Mutating a minibinder against a bacterial glycosyltransferase domain protein

The target was a bacterial glycosyltransferase subfamily 4-like N-terminal domain-containing protein.

Target sequence: MKFLMIAPKNRTVYNFRGELIREIISRGYEVAVTGPDMTEVDRITDLGVRFVEIPMNKNGTSITGDLKYLWNLYRLIKQENPNAVLGYTVKPVVYGSIAAHFAGVKNINCLVTGGGYIFAAKTWKARILGVIVRFLYRLGFRFADHVIFQNRDDLIEFCKKRLISCKKCSVVHGSGVNMEHFMPTPLPEQPAFFMLSRLLKSKGVEEYLEAARIVKSKYPQAIFYLLGKYETDMQDAVPQNDVEKLIKEGIIERFEETDDVRPYYGMCSVYILPSYREGTPRTVLEAMAMGRPVITTDAPGCRGTVVQGKTGFLVPVQDSQAIAEKISFFIDNPEYIAIMGKRSRIYAQKNFEVGKVNEKMIRIMEL

Starting binder sequence: MSEEEEFRDFLRAIRRLFRRSARRFFYGFPLPNGKRYEDLTPEEKREFFRQFLSLYDKFYEDYLEYYFDYYNDYY

Computed backbone of the complex, before any changes:
């Protein structure tokens, strides 16, 4: 029995799919993985899989690069003759499904990550790109046996846009969370609030920062942490100068990216992710596993991680004042940090534990 | 069958799939010249897709990397 995973970036395999791969191997599958380059391949092969490099969209001509990727996938899949394939993100989903179909694969699986963003057109160019991506998805999905979404809102939207039959669609909550790796730690003595994300506007960083300013003016002892690197080359990037200004004013403390985030979850009382949209936000799951209540948005992917008023709070997207009000609630009622944090871990154990998530994924793929 | 012949057969199958899927998807799609997609000649349809795919590739690193990294990178 052979299984092929078609990945868009090498690090997503060992960062997000390692436990899934180990479970597939434990079920008697030989697993191969394809990725776009040789970056840290040893971390992939250490999972017990074979790796095949298939470059994805070099700096070549527009149409030739994608056709070459599609052809190379087809040749690989014919050579491997896998019983099942799984592709994730746009190009592995679309071209992987087409290649697998023409190679005669009978079990073709797609994992849609971040699919809902393509429908949020902002500019004329983004609308055209959205039409192209929708066409490509529809082209690839016609050959898929199972299409997996990270939240129900994305599933509903793809079905409403008639990109896929809802009959083929399922929801799996991302990659889950390892509840033994993310164990609760003692709460800090002073209330501390923490956000972990890339410093992008759509993550709600600006709303978090404004909420911190609002709260700090009334509660000067409140502590606000931000972990994330600056994104200087992206349109959606939060300006570095805006963040550095607040650091100089003593409103927030920022940390660089790290290999182990658990000490930072341990430093916080309440985790905050006011994102505009997510698939299933892994950082929220990690905070829940470590016994922290969560303030997040009533937005796709985010809303399912909080039981309103029990494990934390949902606030509207782009509402700094609402964030500040829920932060103030925890400052004024510190006993609820422990109460809601305990509930948060229980909720994570029940609904997001990595073994349960992967078992559902394997059941949907009929492996 | 030779590898070159297999590639040509594969390319033909892909072109047929693309053409059929595009006809259904772009039915009624308005164009700047007042025509609809289905009213284009075969040559005009090829040019339409050449321009679209060129635009898509131009955005590839920016849009798909932003879109992909937004949901899959947390550290």
């Amino acid at each position: 029995m052979k299984f092929l995973m078609i990945a868009p970036k090498n690090r997503t395999v060992y960062n997000f799919r390692g436990e899934l791969i180990r479970e597939i191997i434990s079920r008697g599958y030989e697993v191969a993985v394809t990725g776009p380059d040789m970056t840290e391949v040893d971390r992939i092969t250490d999972l017990g899989v074979r790796f095949v490099e298939i470059p994805m969209n070099k700096n070549g001509t527009s149409i030739t690069g994608d056709l070459k990727y599609l052809w190379n996938l087809y040749r690989l899949i014919k050579q491997e003759n896998p019983n099942a394939v799984l592709g994730y993100t746009v190009k592995p989903v679309v071209y992987g499904s087409i290649a697998a179909h023409f190679a005669g694969v009978k079990n073709i699986n797609c994992l849609v990550t971040g699919g809902g963003y393509i429908f949020a057109a902002k500019t004329w160019k983004a609308r055209i790109l959205g039409v192209i991506v929708r066409f490509l998805y529809r082209l690839g999905f016609r050959f898929a046996d199972h299409v997996i979404f990270q939240n129900r809102d994305d599933l509903i939207e793809f079905c409403k846009k008639r990109l896929i039959s809802c009959k083929k669609c399922s929801v799996v909550h991302g990659s889950g969370v390892n509840m033994e790796h993310f164990m609760p730690t003692p709460l800090p003595e002073q209330p501390a609030f923490f956000m972990l994300s890339r410093l992008l506007k759509s993550k709600g960083v600006e709303e978090y920062l404004e909420a911190a300013r609002i709260v700090k003016s009334k509660y000067p002892q409140a502590i606000f942490y931000l972990l994330g690197k600056y994104e200087t080359d992206m349109q959606d990037a939060v300006p570095q100068n805006d963040v550095e200004k607040l650091i100089k004013e003593g409103i927030i403390e920022r940390f660089e990216e790290t290999d182990d985030v658990r000490p930072y979850y341990g430093m916080c009382s309440v985790y905050i992710l006011p994102s505009y949209r997510e698939g299933t936000p892994r950082t929220v799951l990690e905070a829940m596993a470590m016994g922290r209540p969560v303030i997040t948005t009533d937005a796709p992917g985010c809303r399912g991680t909080v039981v309103q008023g029990k494990t934390g709070f949902l606030v509207p997207v782009q509402d700094s004042q609402a964030i500040a009000e829920k932060i103030s609630f925890f400052i004024d009622n510190p006993e609820y940090i422990a109460i809601m944090g305990k509930r948060s871990r229980i909720y994570a154990q029940k609904n997001f534990e990595v073994g349960k998530v992967n078992e559902k994924m394997i059941r949907i793929m009929e492996l | 069958m030779s590898e070159e012949e297999e590639f040509r057969d594969f390319l033909r199958a892909i072109r047929r799939l693309f053409r059929r899927s595009a006809r259904r998807f772009f039915y009624g799609f308005p164009l700047p010249n007042g025509k609809r997609y289905e009213d284009l000649t075969p040559e005009e349809k090829r040019e339409f897709f050449r321009q679209f795919l060129s635009l898509y590739d131009k955005f590839y690193e920016d849009y798909l990397e932003y879109y992909f990294d937004y949901y899959n990178d947390y550290y």

All structures and binding effects described here were computed, and none was measured experimentally.

Introducing N72R into the starting binder was predicted to leave binding about the same. Asn72, at the end of the binder's second helix, had rested against the target's Phe16. The longer, positively charged arginine lay against the target's Arg11 instead, and the binder shifted, gaining some contacts and losing others. The starting sequence remained the working design.

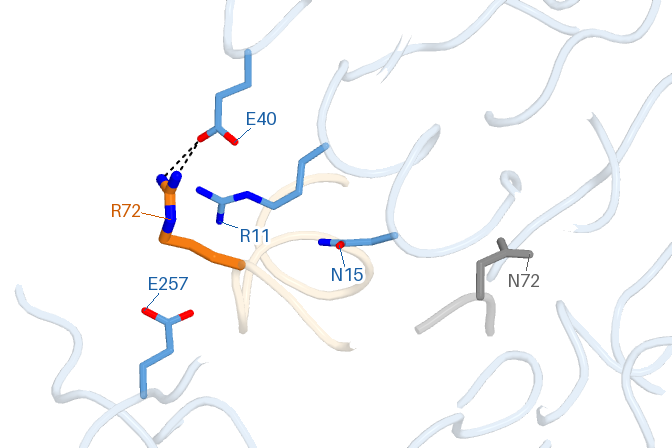
N72R near target Arg11 and Asn15, with the old binder overlaid on the new pose, the old side chain gray, the new one orange and target residues blue. In every panel, a dashed line is a polar contact in that particular model; a bond that most other predictions lack is treated as absent in the text.

Y70Q, compared with the working design, was predicted to preserve affinity. In the second helix, Tyr70 had lain against the target's Ser202, Lys203 and Arg277, hydrogen bonding to that site and to Ser275. Glutamine found no lasting partner. The contacts do not explain why this loss was tolerated, and the mutation was not kept.

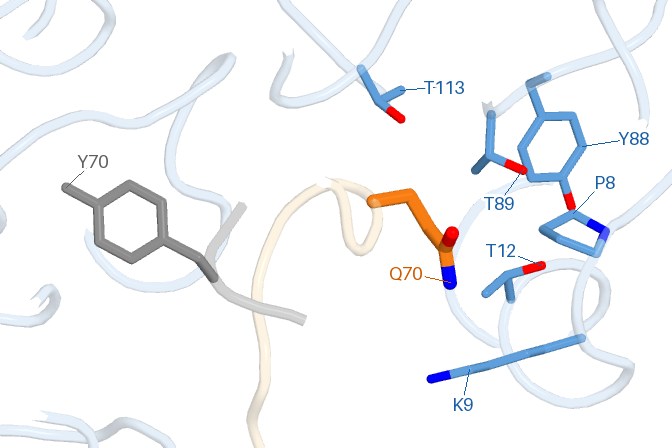
Y70Q with target Pro8, Lys9, Thr12 and Tyr88, the old binder overlaid on the new pose.

F7W was expected to leave the complex essentially as stable as before. Phe7, in the binder's first helix, touched the target's Trp71, and the larger tryptophan kept that contact while also reaching Leu67. This hydrophobic surface apparently had room for a bigger ring without rewarding it, so Phe7 stayed.

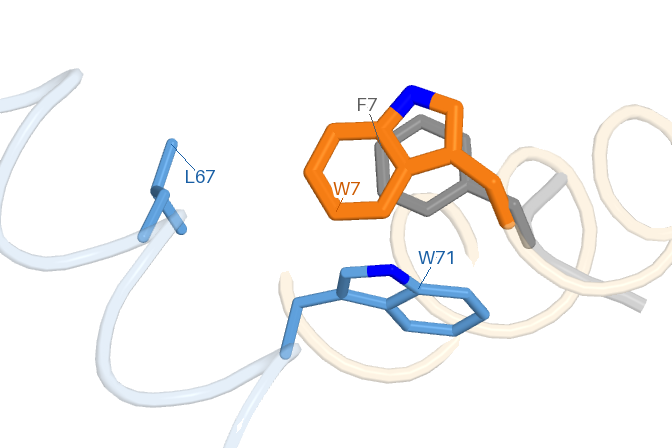
F7W beside target Leu67 and Trp71.

Introducing Y60I+N72R was predicted to raise binding. In the second helix, Tyr60 had leaned on the target's Lys91, whereas isoleucine met Val90, a good match for a branched nonpolar side chain. Arg72 left the target's Phe16 for Asp259 and Val261 and formed a salt bridge with Glu286, although it also approached the like-charged Arg282. The binder moved as a whole. Since N72R alone had been neutral, the gain probably required Ile60, either by itself or in combination. This double mutant became the working design.

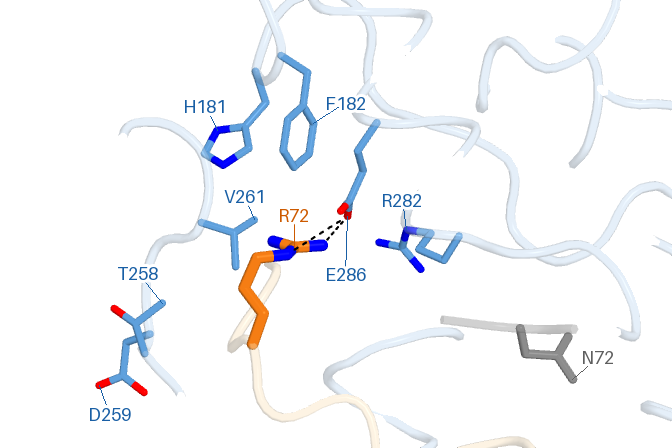
N72R among target Asp259, Val261, Arg282 and Glu286, the old binder overlaid on the new pose.

K58P+F68L, compared with the working design, was predicted to reduce affinity. Both positions lay in the second helix. Lys58 had only grazed the target's Asp233, and proline made no persistent contact. Phe68 had nestled among the target's Thr12, Phe16, Tyr88, Thr89 and Thr113, of which leucine retained only Thr89 and Thr113. Proline tends to disrupt a helix and leucine filled less of the pocket, so either could have been responsible. The pair was discarded.

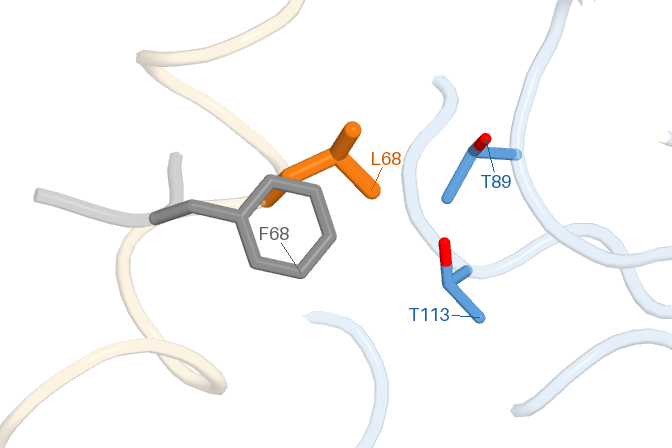
F68L with target Thr89 and Thr113, the old binder overlaid on the new pose.

Y74D was expected to weaken the complex. The binder's Tyr74, in its C-terminal tail, had lain against the target's Phe182 and Arg282. Aspartate held no stable contact, and the binder changed position. Exchanging a broad aromatic ring for a small charged group probably removed useful packing, and the tyrosine was retained.

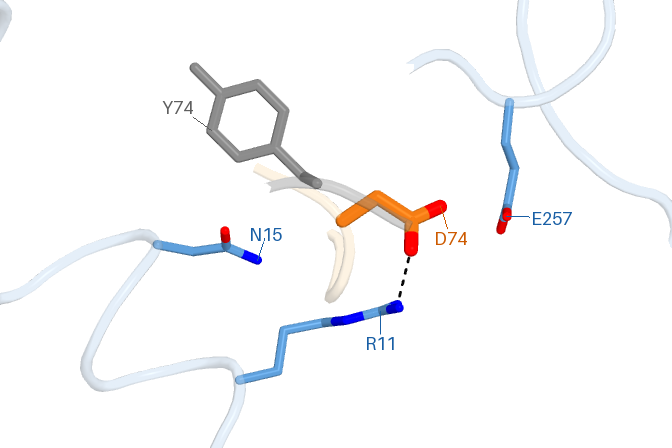
Y74D with target Arg11, Asn15 and Glu257, the old binder overlaid on the new pose.

Introducing D73N was predicted to increase binding. Asp73, also in the tail, had formed a salt bridge with the target's Arg43 but sat near the negatively charged Asp259. Asparagine, similar in size but neutral, gave up the bridge and only brushed the target's Thr258 and Asp259, while the binder's Tyr75 gained a hydrogen bond to the target's Arg282. Relief of charge repulsion may have outweighed the lost ion pair. D73N joined Y60I and N72R in the working design.

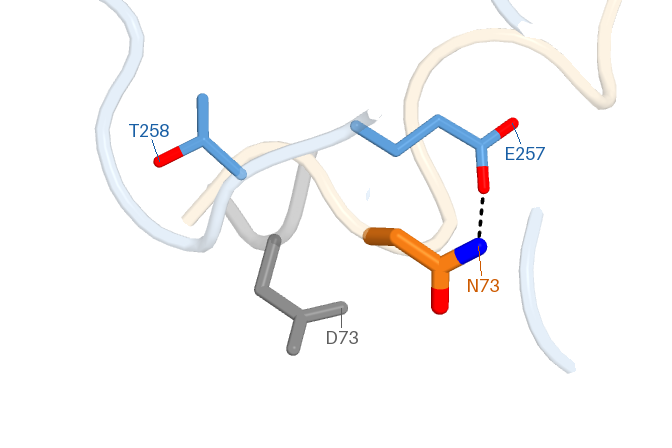
D73N near target Glu257 and Thr258, the old binder overlaid on the new pose.

Y74D, compared with this updated working design, was predicted to lower affinity. The binder's Tyr74 now rested on the target's Val261. Aspartate replaced that contact with a salt bridge to the target's Arg43, and the binder's Lys58 lost its hydrogen bond to the backbone of target Asp233. An ion pair apparently could not stand in for the ring, and the mutation was again rejected.

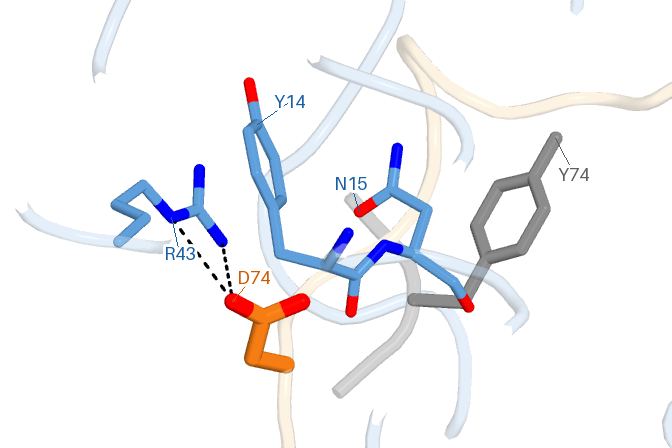
Y74D with target Tyr14, Asn15 and Arg43, the old binder overlaid on the new pose.

F68V was expected to destabilize the complex. Valine touched the target's Lys9, Arg11 and Thr12 but lost the contacts that Phe68 had made with Phe16, Tyr88, Thr89 and Thr113. This single mutation suggested that the pocket needed a large hydrophobic side chain, consistent with the earlier leucine-containing design. Phe68 was kept.

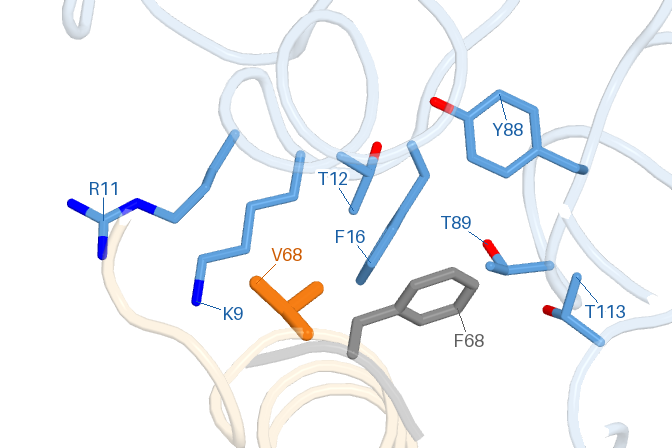
F68V among target Lys9, Arg11, Thr12, Phe16, Tyr88, Thr89 and Thr113.

Introducing S21G+L55I was predicted to leave binding intact. In the first helix, Ser21 had touched the target's Phe135 and hydrogen bonded to Arg142; glycine lost the bond and barely reached Phe135 and Leu139. In the second helix, isoleucine kept the contact of Leu55 with the target's Lys125 and added Leu129. The effects may have been small or may have cancelled, and neither mutation was carried forward.

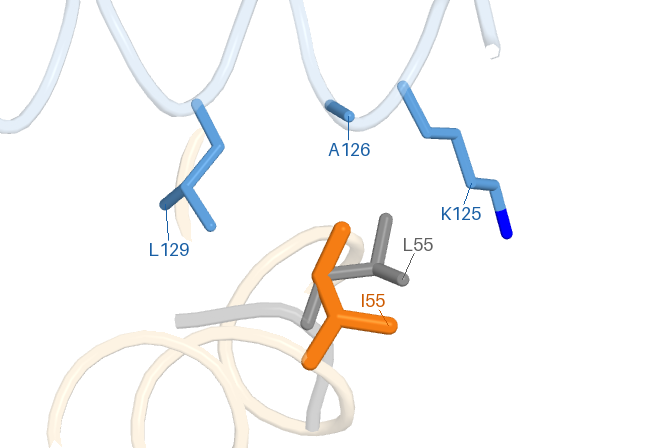
L55I beside target Lys125, Ala126 and Leu129.

Y66V, compared with the working design, was predicted to reduce affinity. Tyr66, in the second helix, had lain against the target's Tyr117, Leu200, Ser202 and Lys203, with hydrogen bonds to Lys203, Ser275 and the backbone of Ser202 and Arg277. This was largely the site that Tyr70 had occupied in the starting binder. Valine, short and without a hydroxyl, reached only Leu200. The loss of both packing and polar anchoring was the likely cause, and Tyr66 stayed.

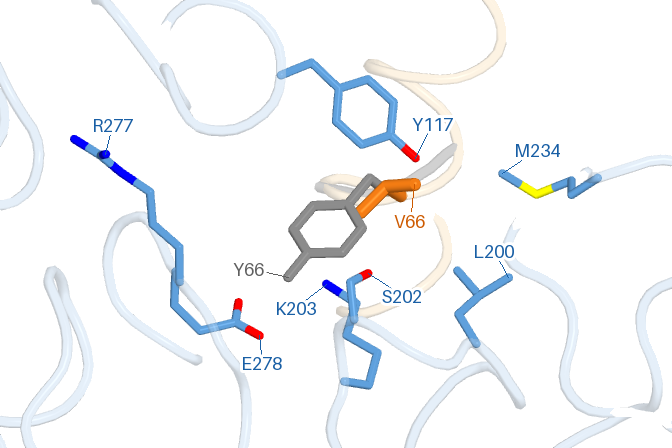
Y66V with target Tyr117, Leu200, Ser202, Lys203 and Arg277.

A13R+Y74D was expected to weaken the complex. In the first helix, arginine touched the target's Phe102 just as Ala13 had. In the tail, aspartate lost the tyrosine's contact with the target's Val261 and came near the like-charged Glu257. Y74D alone had already been unfavorable in this background, so no harm from Arg13 was needed to explain the result. Both mutations were dropped.

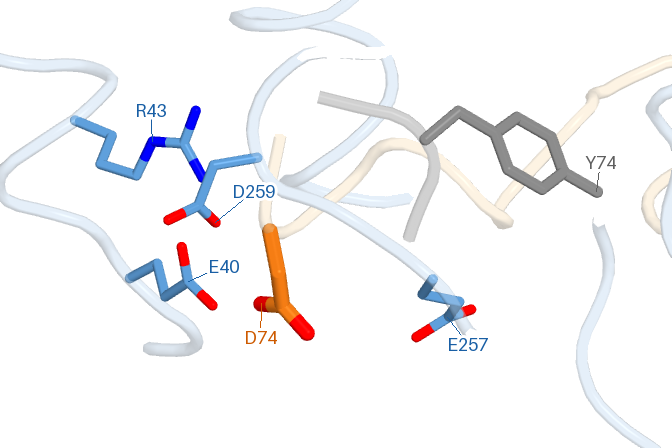
Y74D with target Glu40, Arg43, Glu257 and Asp259, the old binder overlaid on the new pose.

Introducing A13R+F52L was predicted to lower binding sharply. Arg13 again kept the contact with the target's Phe102. Phe52, in the second helix, had spanned Ile128 and Ile132 on a target helix, but leucine reached only Ile132. The binder's Phe25 and Phe26 also lost contact with the target's Val131 and Ile132, respectively. This hinted at a loosened hydrophobic cluster, although the design could not separate the two mutations. Neither was adopted.

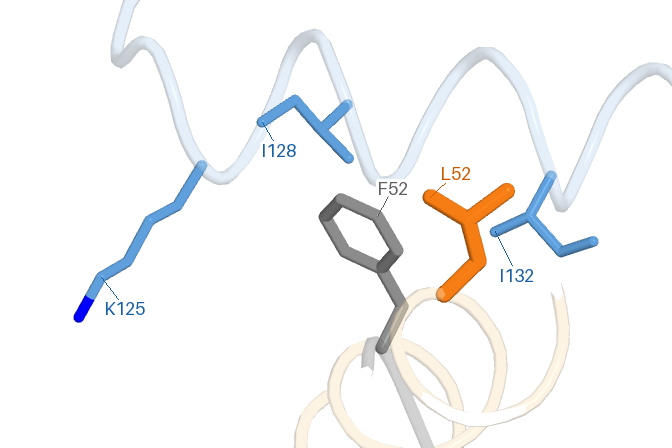
F52L with target Lys125, Ile128 and Ile132.

F49Y+D57E, compared with the working design, was predicted to reduce affinity greatly. Both residues belonged to the second helix. Phe49 had touched the target's Ile132, whereas tyrosine made no lasting contact. Glutamate preserved the salt bridge of Asp57 to the target's Lys91 and remained near the like-charged Asp66, but exchanged a hydrogen bond to the Gly60 backbone for contact with Ser62. The binder's Phe26 also parted from target Ile132. A hydroxyl beside a nonpolar patch, an overlong acid, or both could have been at fault, and the pair was set aside.

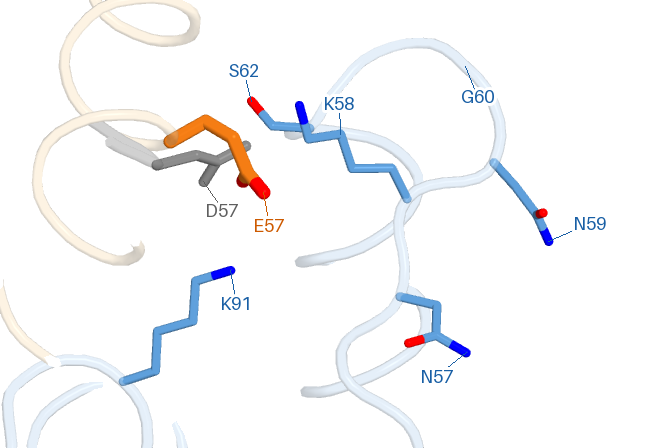
D57E with target Asn59, Gly60, Ser62 and Lys91.

E6D was expected to loosen the complex. Near the start of the first helix, Glu6 had lain along the target's Trp71 and Tyr74. Aspartate, with the same charge but one methylene fewer, only skimmed Trp71. Reach therefore seemed to matter here, and the lower helix propensity of aspartate may also have contributed. Glu6 was retained.

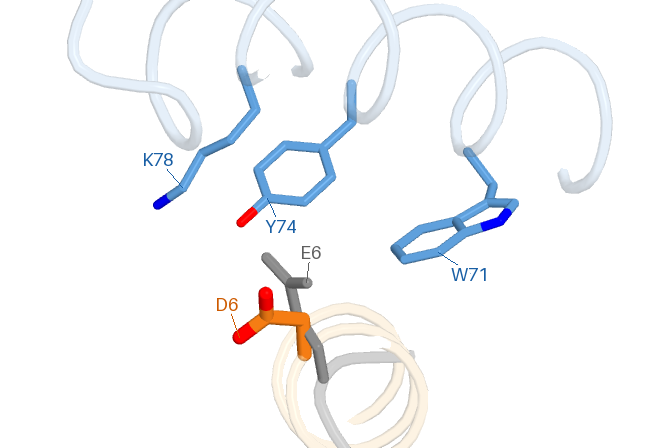
E6D beside target Trp71, Tyr74 and Lys78.

Introducing F52L alone was predicted to lower binding markedly. As in the double mutant, leucine held the target's Ile132 but lost Ile128, and the binder's Phe25 and Phe26 lost their respective contacts with target Val131 and Ile132. F52L was thus sufficient for a large decline without A13R. The phenylalanine ring probably both covered the target helix and supported the neighboring binder aromatics, and it was kept.

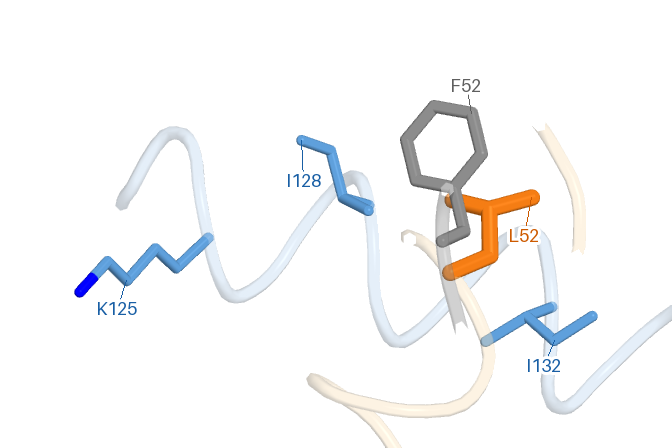
F52L on its own, with target Lys125, Ile128 and Ile132.

The best design overall carried Y60I+N72R+D73N. It was predicted to bind far better than the starting binder, and its interface was modelled with confidence.

Final binder sequence: MSEEEEFRDFLRAIRRLFRRSARRFFYGFPLPNGKRYEDLTPEEKREFFRQFLSLYDKFIEDYLEYYFDYYRNYY

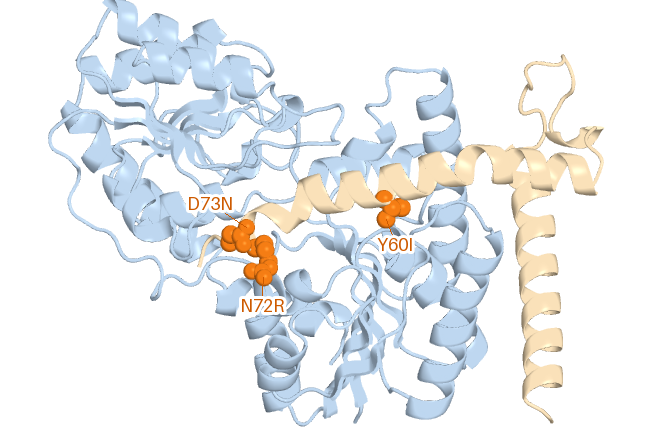
The whole final complex, with the target pale blue, the binder pale orange and side chains that differ from the start as orange spheres.

Taken together, the predictions favored broad hydrophobic coverage of the target helix bearing Ile128, Val131, Ile132 and Phe135. Binder position 52 needed phenylalanine rather than leucine, and it worked alongside Phe25, Phe26 and Phe49. Farther along the binder, the predictions favored Tyr66 for packing and hydrogen bonding around the target's Ser202, Lys203 and Ser275, and Phe68 for the pocket lined by Phe16, Tyr88 and Thr89. Glutamate suited position 6 better than aspartate, while position 7 accepted either phenylalanine or tryptophan against the target's Trp71.

The predicted gains came from Ile60, against the target's Val90, together with Arg72, and from a neutral Asn73. The salt bridge from Arg72 was absent in the final model, so it should not be treated as an anchor. The changes to avoid were smaller side chains at binder positions 52, 66 and 68, aspartate in the tail at 73 or 74, and the pairs K58P+F68L and F49Y+D57E, whose individual effects remained unresolved.